# A nanobody on the surface of the repressor YvoA

The starting design was a nanobody (VHH) modelled against helices and an N-terminal loop of the HTH-type transcriptional repressor YvoA from Eubacteriales. Every structure and binding effect described here came from computational prediction, not measurement.

Target sequence: MRAVQFFASIPIYLQVMGDMKRDMAAGALPAGGRVDSVRALAARYGINLNTMQRACAELEREGLLVTRRGIGSFVTEDRERLEALREEMARGLAQAYLEGMAGLGFGRAEAEARLKREGEE

Starting nanobody: EVQLLESGGGEVQPGGSLRLSCAASGFTISGYLMSWYRQAPGKQREWVSHITKDGTIDYAESVKGRFTISRDNAKNTLYLQMSSLRAEDTAVYYCARFNIFFPPIFAVWGQGTLVTVKP

In silico complex, binder last:
């Protein structure tokens, strides 16, 4: 069971969605792959069933999960949707980095140079 | 130069109404999870409401039916309409931009606007 720390100031169902999206984007939950039941996921995350159900319903509304009644839940087979998710996450990280560095007084060129130094370690 | 600037706070009697505004600059609010939080004196900051990128809205149980979140994408502004205000709603209200994929240290916060509901 992966340990997930929840932040008290953010609704839990959003944090669970974020965690599952990271797994989908990284391929740990592959396209078309089976996802555990809502009950099993709730147990693994240590959250109540209603919260887990809310998270799964929202993922389905976003086109990332497909529930086949009587069979189970699956990650979408829509690889374009999954790649768009991965790109959205990558863009978000890059933007957060640049915004954080700007807040410390670093320009874009210095922020880029620091990334190159980190990659060389 | 990403900024959030809240306004519309003030003093009001119990049962009164206020509308808070959060003007965003340096980014387009329709692309993000936008939230309202509040912090009463001596207490931890608590979630009030949010609107997701996809338009899903939710509220803390303590404000359901009394508060309404909305956004105006043309004005790049988030709103919180507060009605039936109570003494326990007294707090500094903050606008926040979140990215749920990553820790809250990447959140953007406004400076806050004070709402005081007289006893």
């Amino acid at each position: 069971m992966r340990a997930v720390q929840f932040f008290a100031s953010i609704p839990i169902y959003l944090q669970v969605m974020g965690d599952m999206k990271r797994d989908m984007a990284a391929g740990a939950l592959p396209a078309g792959g089976r996802v555990d039941s809502v009950r099993a996921l709730a147990a693994r995350y240590g959250i109540n069933l209603n919260t887990m159900q809310r998270a799964c319903a929202e993922l389905e509304r976003e086109g990332l999960l497909v529930t086949r009644r009587g069979i189970g839940s699956f990650v979408t087979e829509d690889r374009e949707r999954l790649e768009a998710l991965r790109e959205e996450m990558a863009r978000g990280l890059a933007q957060a980095y640049l915004e954080g560095m700007a807040g410390l007084g670093f320009g874009r060129a210095e922020a880029e140079a620091r990334l190159k130094r980190e990659g060389e370690e | 130069e990403v900024q959030l600037l809240e306004s519309g706070g003030g003093e009001v009697q119990p049962g009164g109404s206020l509308r808070l505004s959060c003007a965003a600059s340096g980014f387009t609010i329709s692309g993000y999870l936008m939230s309202w939080y509040r912090q009463a004196p001596g207490k931890q900051r608590e979630w009030v409401s949010h609107i997701t990128k996809d338009g899903t809205i939710d509220y803390a149980e303590s404000v359901k039916g009394r508060f309404t979140i909305s956004r105006d994408n043309a004005k790049n502004t988030l709103y919180l309409q507060m009605s039936s205000l109570r003494a326990e709603d007294t707090a500094v209200y903050y606008c926040a931009r979140f990215n749920i994929f990553f820790p809250p240290i990447f959140a953007v916060w406004g400076q806050g606007t004070l709402v005081t509901v007289k006893p």

Residues were numbered sequentially along each chain, without an antibody scheme.

The nanobody's CDR3 loop supplied much of the nonpolar contact. Its Phe101 lay among target Lys21, Leu85, Glu88 and Met89, while its Phe98, Pro103 and Pro104 together covered Phe7 and Ile10 in the target loop. From CDR2, His50 met target Pro11, Tyr13 and Leu14. Salt bridges joined binder Lys53, Asp58 and Arg97 to target Glu88, Arg54 and Glu99, respectively.

## The base of CDR3

The first mutant carried R97V, and predicted affinity fell. A short, neutral valine could not reproduce binder Arg97's salt bridge to target Glu99. That loss was a plausible cause, although the mutant could not be placed reliably on the target.

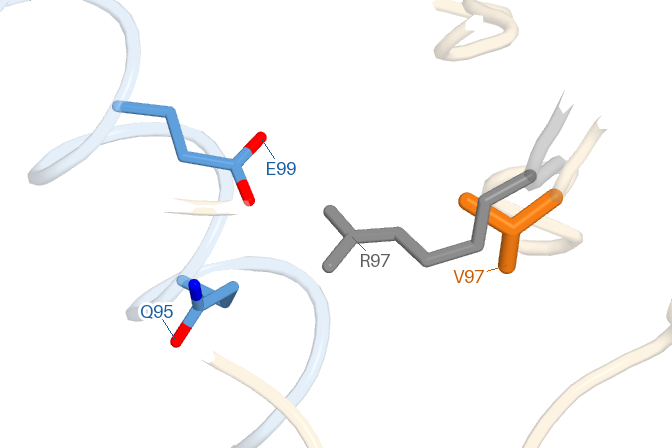
R97V beside target Gln95 and Glu99, with the old side chain gray, the new one orange and target residues blue. Throughout, dashed lines are the polar contacts of just the one model drawn; the discussion ignores those that don't recur across predictions.

With R97H, predicted affinity also fell, and the binding geometry was again uncertain. Histidine, though polar, offered less reach than arginine and little charge at neutral pH. Both results suggested that target Glu99 favored a long, positive partner.

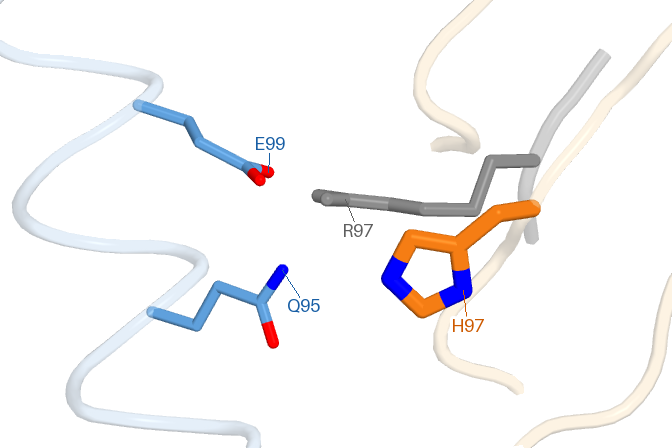
R97H with target Gln95 and Glu99.

## Contacts along CDR3 and CDR2

P103W left predicted affinity about the same. Proline had rested on target Phe7, whereas tryptophan also reached Ile10, Leu14 and Gln15. However, binder Pro104 lost target Ile10, and binder Lys53 approached the like-charged target Arg91, perhaps offsetting the extra packing. The starting sequence remained the working design.

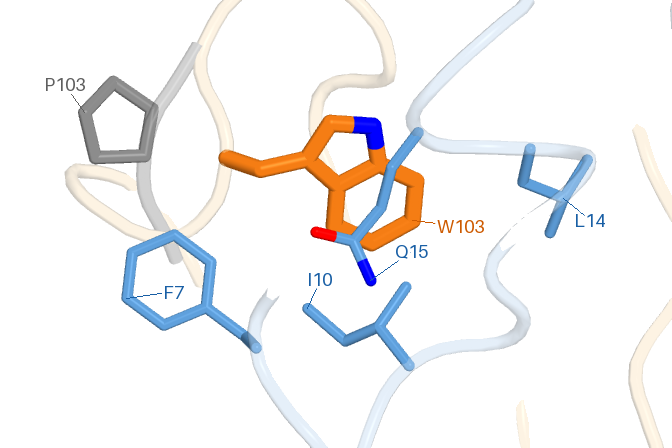
P103W among target Phe7, Ile10, Leu14 and Gln15.

Predicted affinity fell with T56W in CDR2. Threonine had touched target Glu58 and hydrogen-bonded to Arg61. A bulky indole may have fitted this polar patch poorly, but no dependable structure emerged to confirm it.

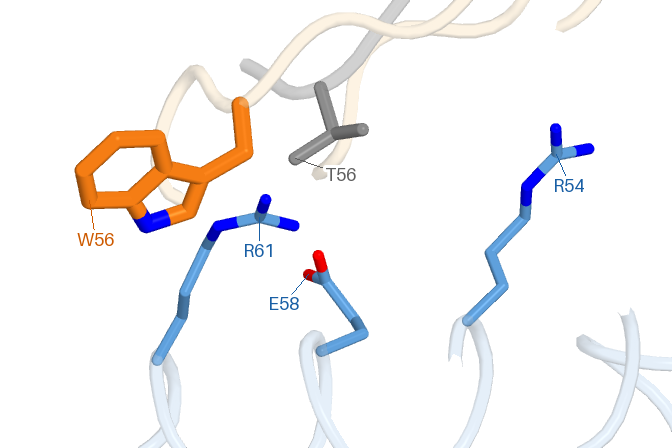
T56W near target Arg54, Glu58 and Arg61.

For F101Y, predicted affinity held steady. Tyrosine preserved the ring's packing and the backbone hydrogen bond to target Arg22, and added a hydrogen bond to target Glu88. Binder Phe102 also gained contact with that arginine. The new bond may only have repaid the cost of removing water from polar groups, and phenylalanine stayed.

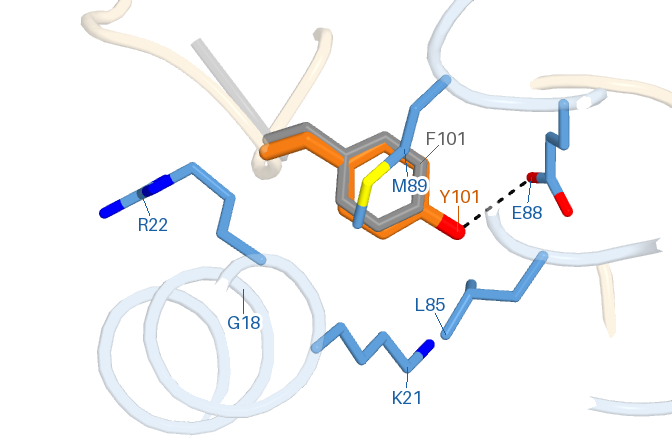
F101Y among target Lys21, Arg22, Leu85, Glu88 and Met89.

The P104M mutant showed essentially unchanged predicted affinity and was not kept. Methionine retained proline's contact with target Phe7 but gave up Ile10, which binder Pro103 picked up. The neighbors appeared able to share this nonpolar patch.

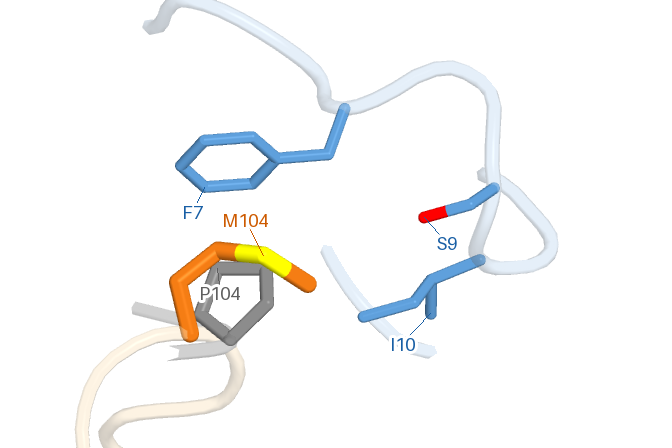
P104M beside target Phe7, Ser9 and Ile10.

D54R/F106G changed both loops, and predicted affinity rose. Binder Asp54 had sat near another negative charge, target Glu62, and arginine now lay against that glutamate, though close to the positive target Arg81. In CDR3, glycine surrendered most of Phe106's contact with target Ala96. Binder Thr56 lost its hydrogen bond to target Arg61, and target Ile10 passed from binder Pro104 to Pro103. Relief of repulsion was a reasonable explanation, but neither substitution was tested alone. Both entered the working design.

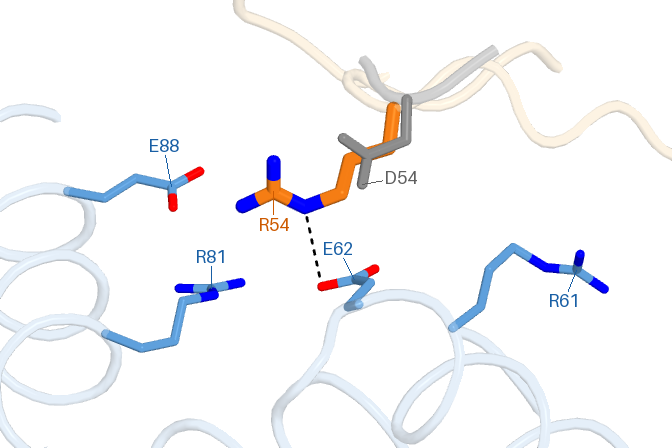
D54R with target Arg61, Glu62, Arg81 and Glu88.

## The target's helices and N-terminal loop

On this new background, predicted affinity fell with F101M. Methionine still reached target Lys21 and Met89, with a backbone hydrogen bond to Arg22, but lacked the ring's contacts with Leu85 and Glu88. Binder Pro103 also let go of target Ile10. A slender, flexible chain probably filled the site less well.

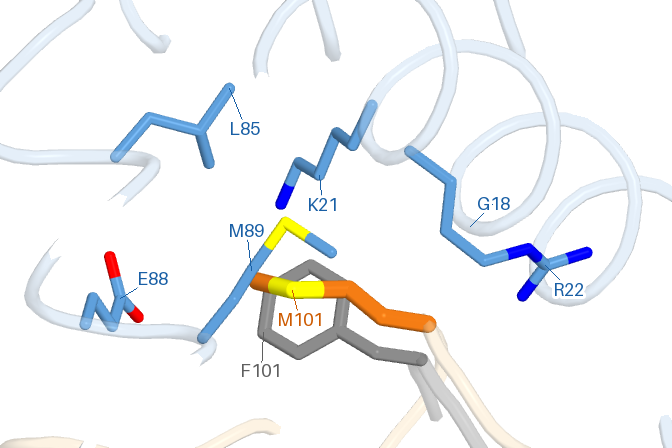
F101M among target Lys21, Arg22, Leu85, Glu88 and Met89.

Next came I105L in CDR3, for which predicted affinity rose. Isoleucine and leucine both only grazed target Leu93 and Ala96, so the contacts did not explain the gain. Leu105 joined the working design.

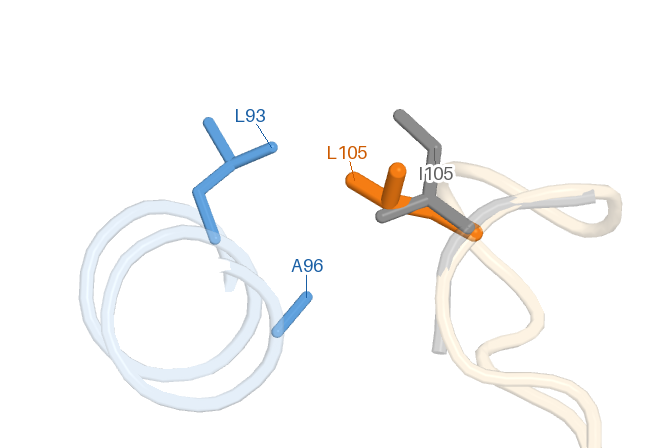
I105L near target Leu93 and Ala96.

With H50R/P103T, predicted affinity fell steeply. Binder His50 had hydrogen-bonded to target Tyr13 and nestled against it and Leu14, while binder Pro103 had covered target Phe7 and Ile10. Adding charge and polarity at these largely nonpolar sites could have disrupted either one. The mutant's placement was unreliable, and the two effects could not be separated.

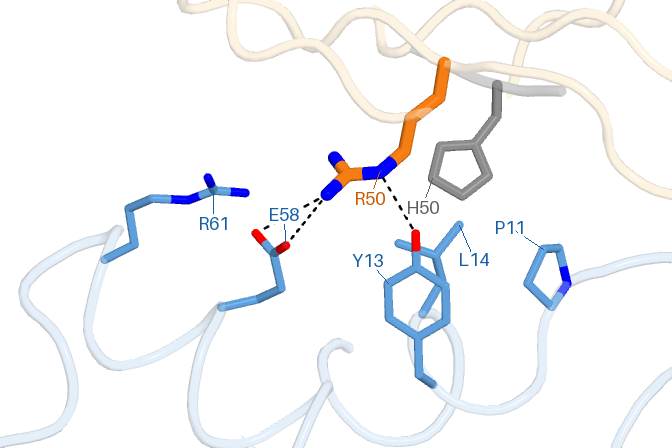
H50R with target Pro11, Tyr13, Leu14, Glu58 and Arg61.

F101L brought a fall in predicted affinity. Leucine kept the contacts with target Lys21, Glu88 and Met89 and the backbone bond to Arg22, but missed Leu85. Although binder Phe102 gained target Met89, a smaller hydrophobic side chain apparently could not stand in for the ring.

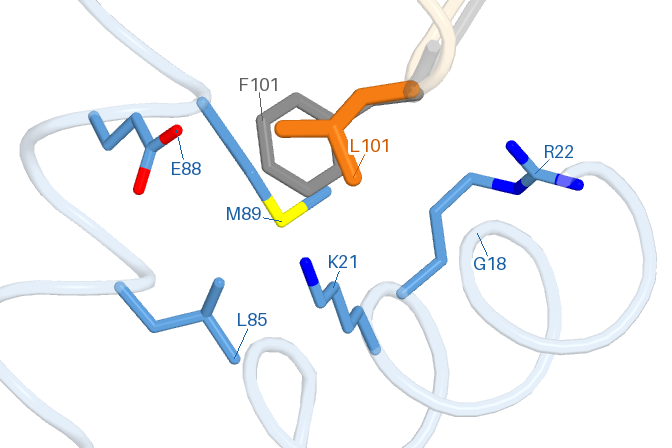
F101L among target Lys21, Arg22, Leu85, Glu88 and Met89.

Predicted affinity hardly moved with P103I. Isoleucine covered target Phe7 and Ile10 just as proline had, and binder Phe102 added contact with target Met89. Together with P103W, this suggested a position tolerant of different nonpolar shapes. Proline was retained.

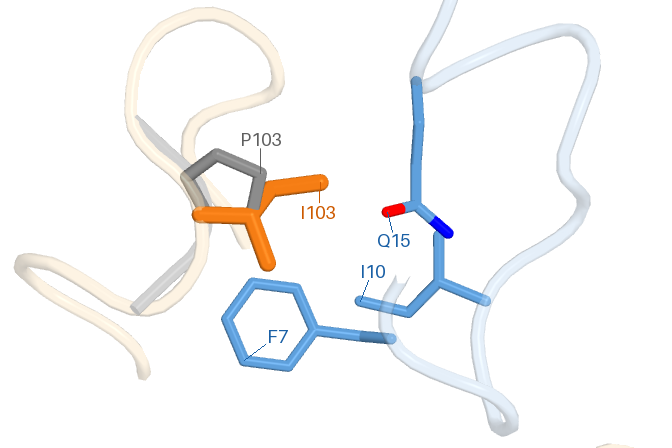
P103I beside target Phe7, Ile10 and Gln15.

In the F101D mutant, predicted affinity fell. Aspartate formed a salt bridge with target Lys21 and kept the Arg22 backbone bond and Met89 contact, but abandoned Leu85 and Glu88. Elsewhere, binder Phe102 gained target Met89, while binder Lys53 stopped resting on target Glu88 and moved away from Arg91. The new charge pair seemed too little compensation for the lost aromatic surface.

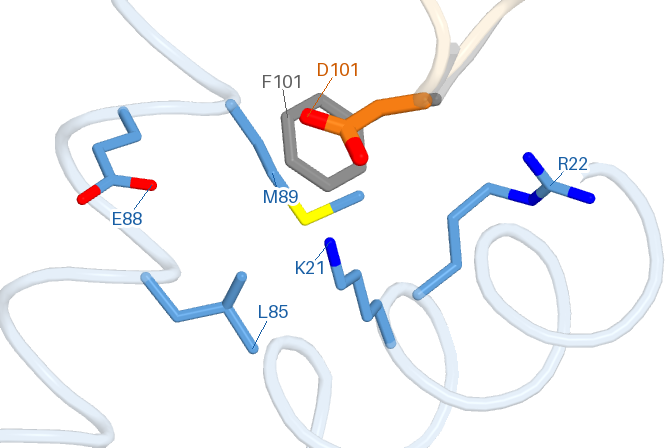
F101D among target Lys21, Arg22, Leu85, Glu88 and Met89.

## CDR2 and its neighboring loops

When D58Y was introduced, predicted affinity fell. Binder Asp58's salt bridge to target Arg54 gave way to packing against target Tyr13 and Arg54 and a hydrogen bond to target Glu58. Binder Phe102 gained target Met89, but binder Lys53 and Ile100 lost their packing against target Glu88 and Leu14, respectively. The original charge pair was probably worth more than its replacements.

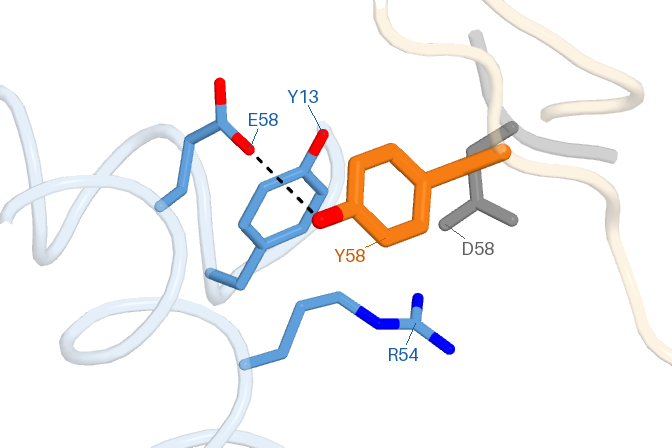
D58Y with target Tyr13, Arg54 and Glu58.

K53P produced a rise in predicted affinity. Lysine had lain along target Glu88 and formed a salt bridge with it, but had also sat near the positive target Arg91. Proline scarcely reached Glu88. Binder Thr52 gained target Leu14 as binder Ile100 lost it, binder Thr56 hydrogen-bonded to target Glu58, and binder Tyr32 lost its bond to target Gln95. Less repulsion or a stiffer CDR2 may have outweighed the lost bridge. Pro53 became part of the working design.

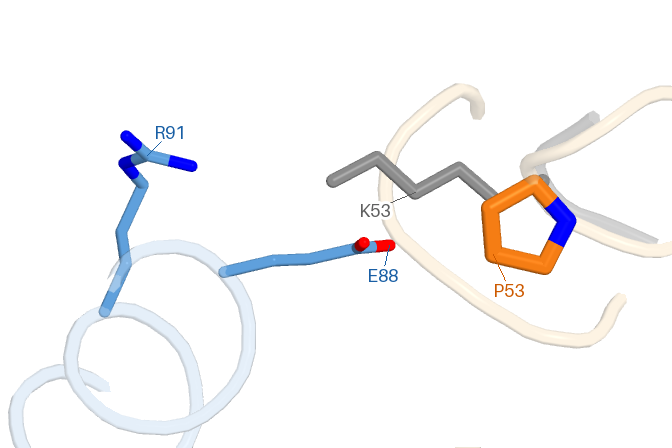
K53P near target Glu88 and Arg91.

G31N, in CDR1, made no appreciable difference to predicted affinity. Neither glycine nor asparagine made lasting contact with the target, which fitted that result, and glycine stayed.

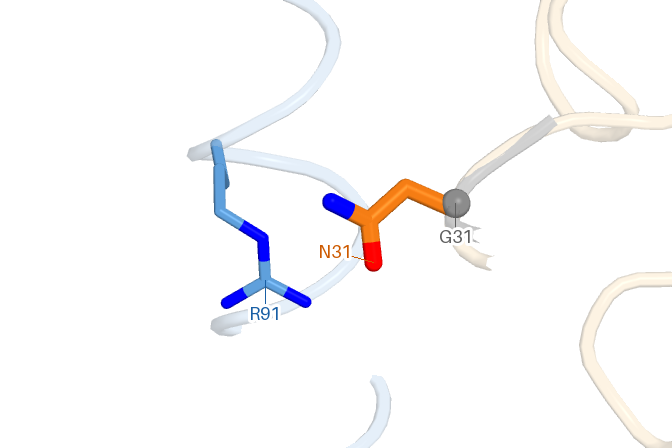
G31N with target Arg91.

For D58W/F101N, predicted affinity fell. Tryptophan lay against target Tyr13 and Arg54 without aspartate's salt bridge. Asparagine hydrogen-bonded to target Lys21 and Glu88 and still touched Met89, but lost Leu85 and the backbone bond to Arg22. Other contacts shifted too: binder Tyr32 regained target Gln95, for example, while binder Thr52 lost target Leu14. Both substitutions resembled earlier unfavorable ones, though their separate costs were unknown.

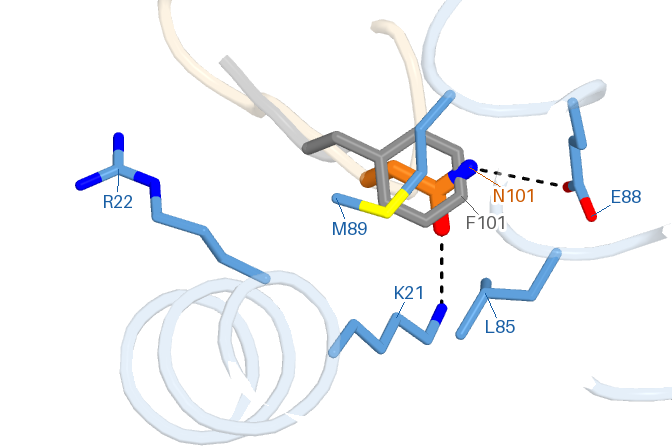
F101N among target Lys21, Arg22, Leu85, Glu88 and Met89.

## The whole interface

The best design carried K53P/D54R/I105L/F106G. Its predicted affinity rose far above that of the start, and its interface was modelled with moderate confidence.

Final nanobody: EVQLLESGGGEVQPGGSLRLSCAASGFTISGYLMSWYRQAPGKQREWVSHITPRGTIDYAESVKGRFTISRDNAKNTLYLQMSSLRAEDTAVYYCARFNIFFPPLGAVWGQGTLVTVKP

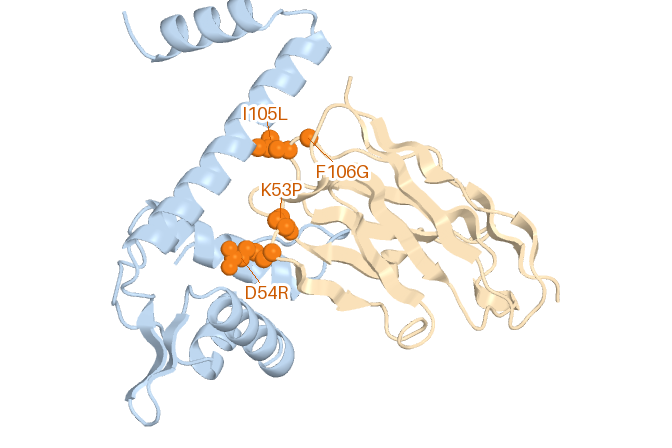
The final complex, with the target pale blue, the binder pale orange and side chains that differ from the start as orange spheres.

The predictions favored an aromatic ring at binder position 101: phenylalanine and tyrosine both reached target Leu85, whereas every replacement that missed it fared worse. They also favored binder Arg97 opposite target Glu99, binder Asp58 opposite target Arg54, and the small, polar Thr56 over tryptophan. Binder positions 103 and 104 accepted different nonpolar side chains over the target loop. Binder His50 seemed worth preserving against target Tyr13, although it was changed only in a pair.

The predicted gains came with proline at binder position 53, leucine at 105, and arginine at 54 together with glycine at 106. The CDR2 changes hinted that like charges near target Glu62 and Arg91 were best avoided. More clearly, the predictions disfavored shrinking binder residue 101 or giving up the salt bridges at binder positions 58 and 97.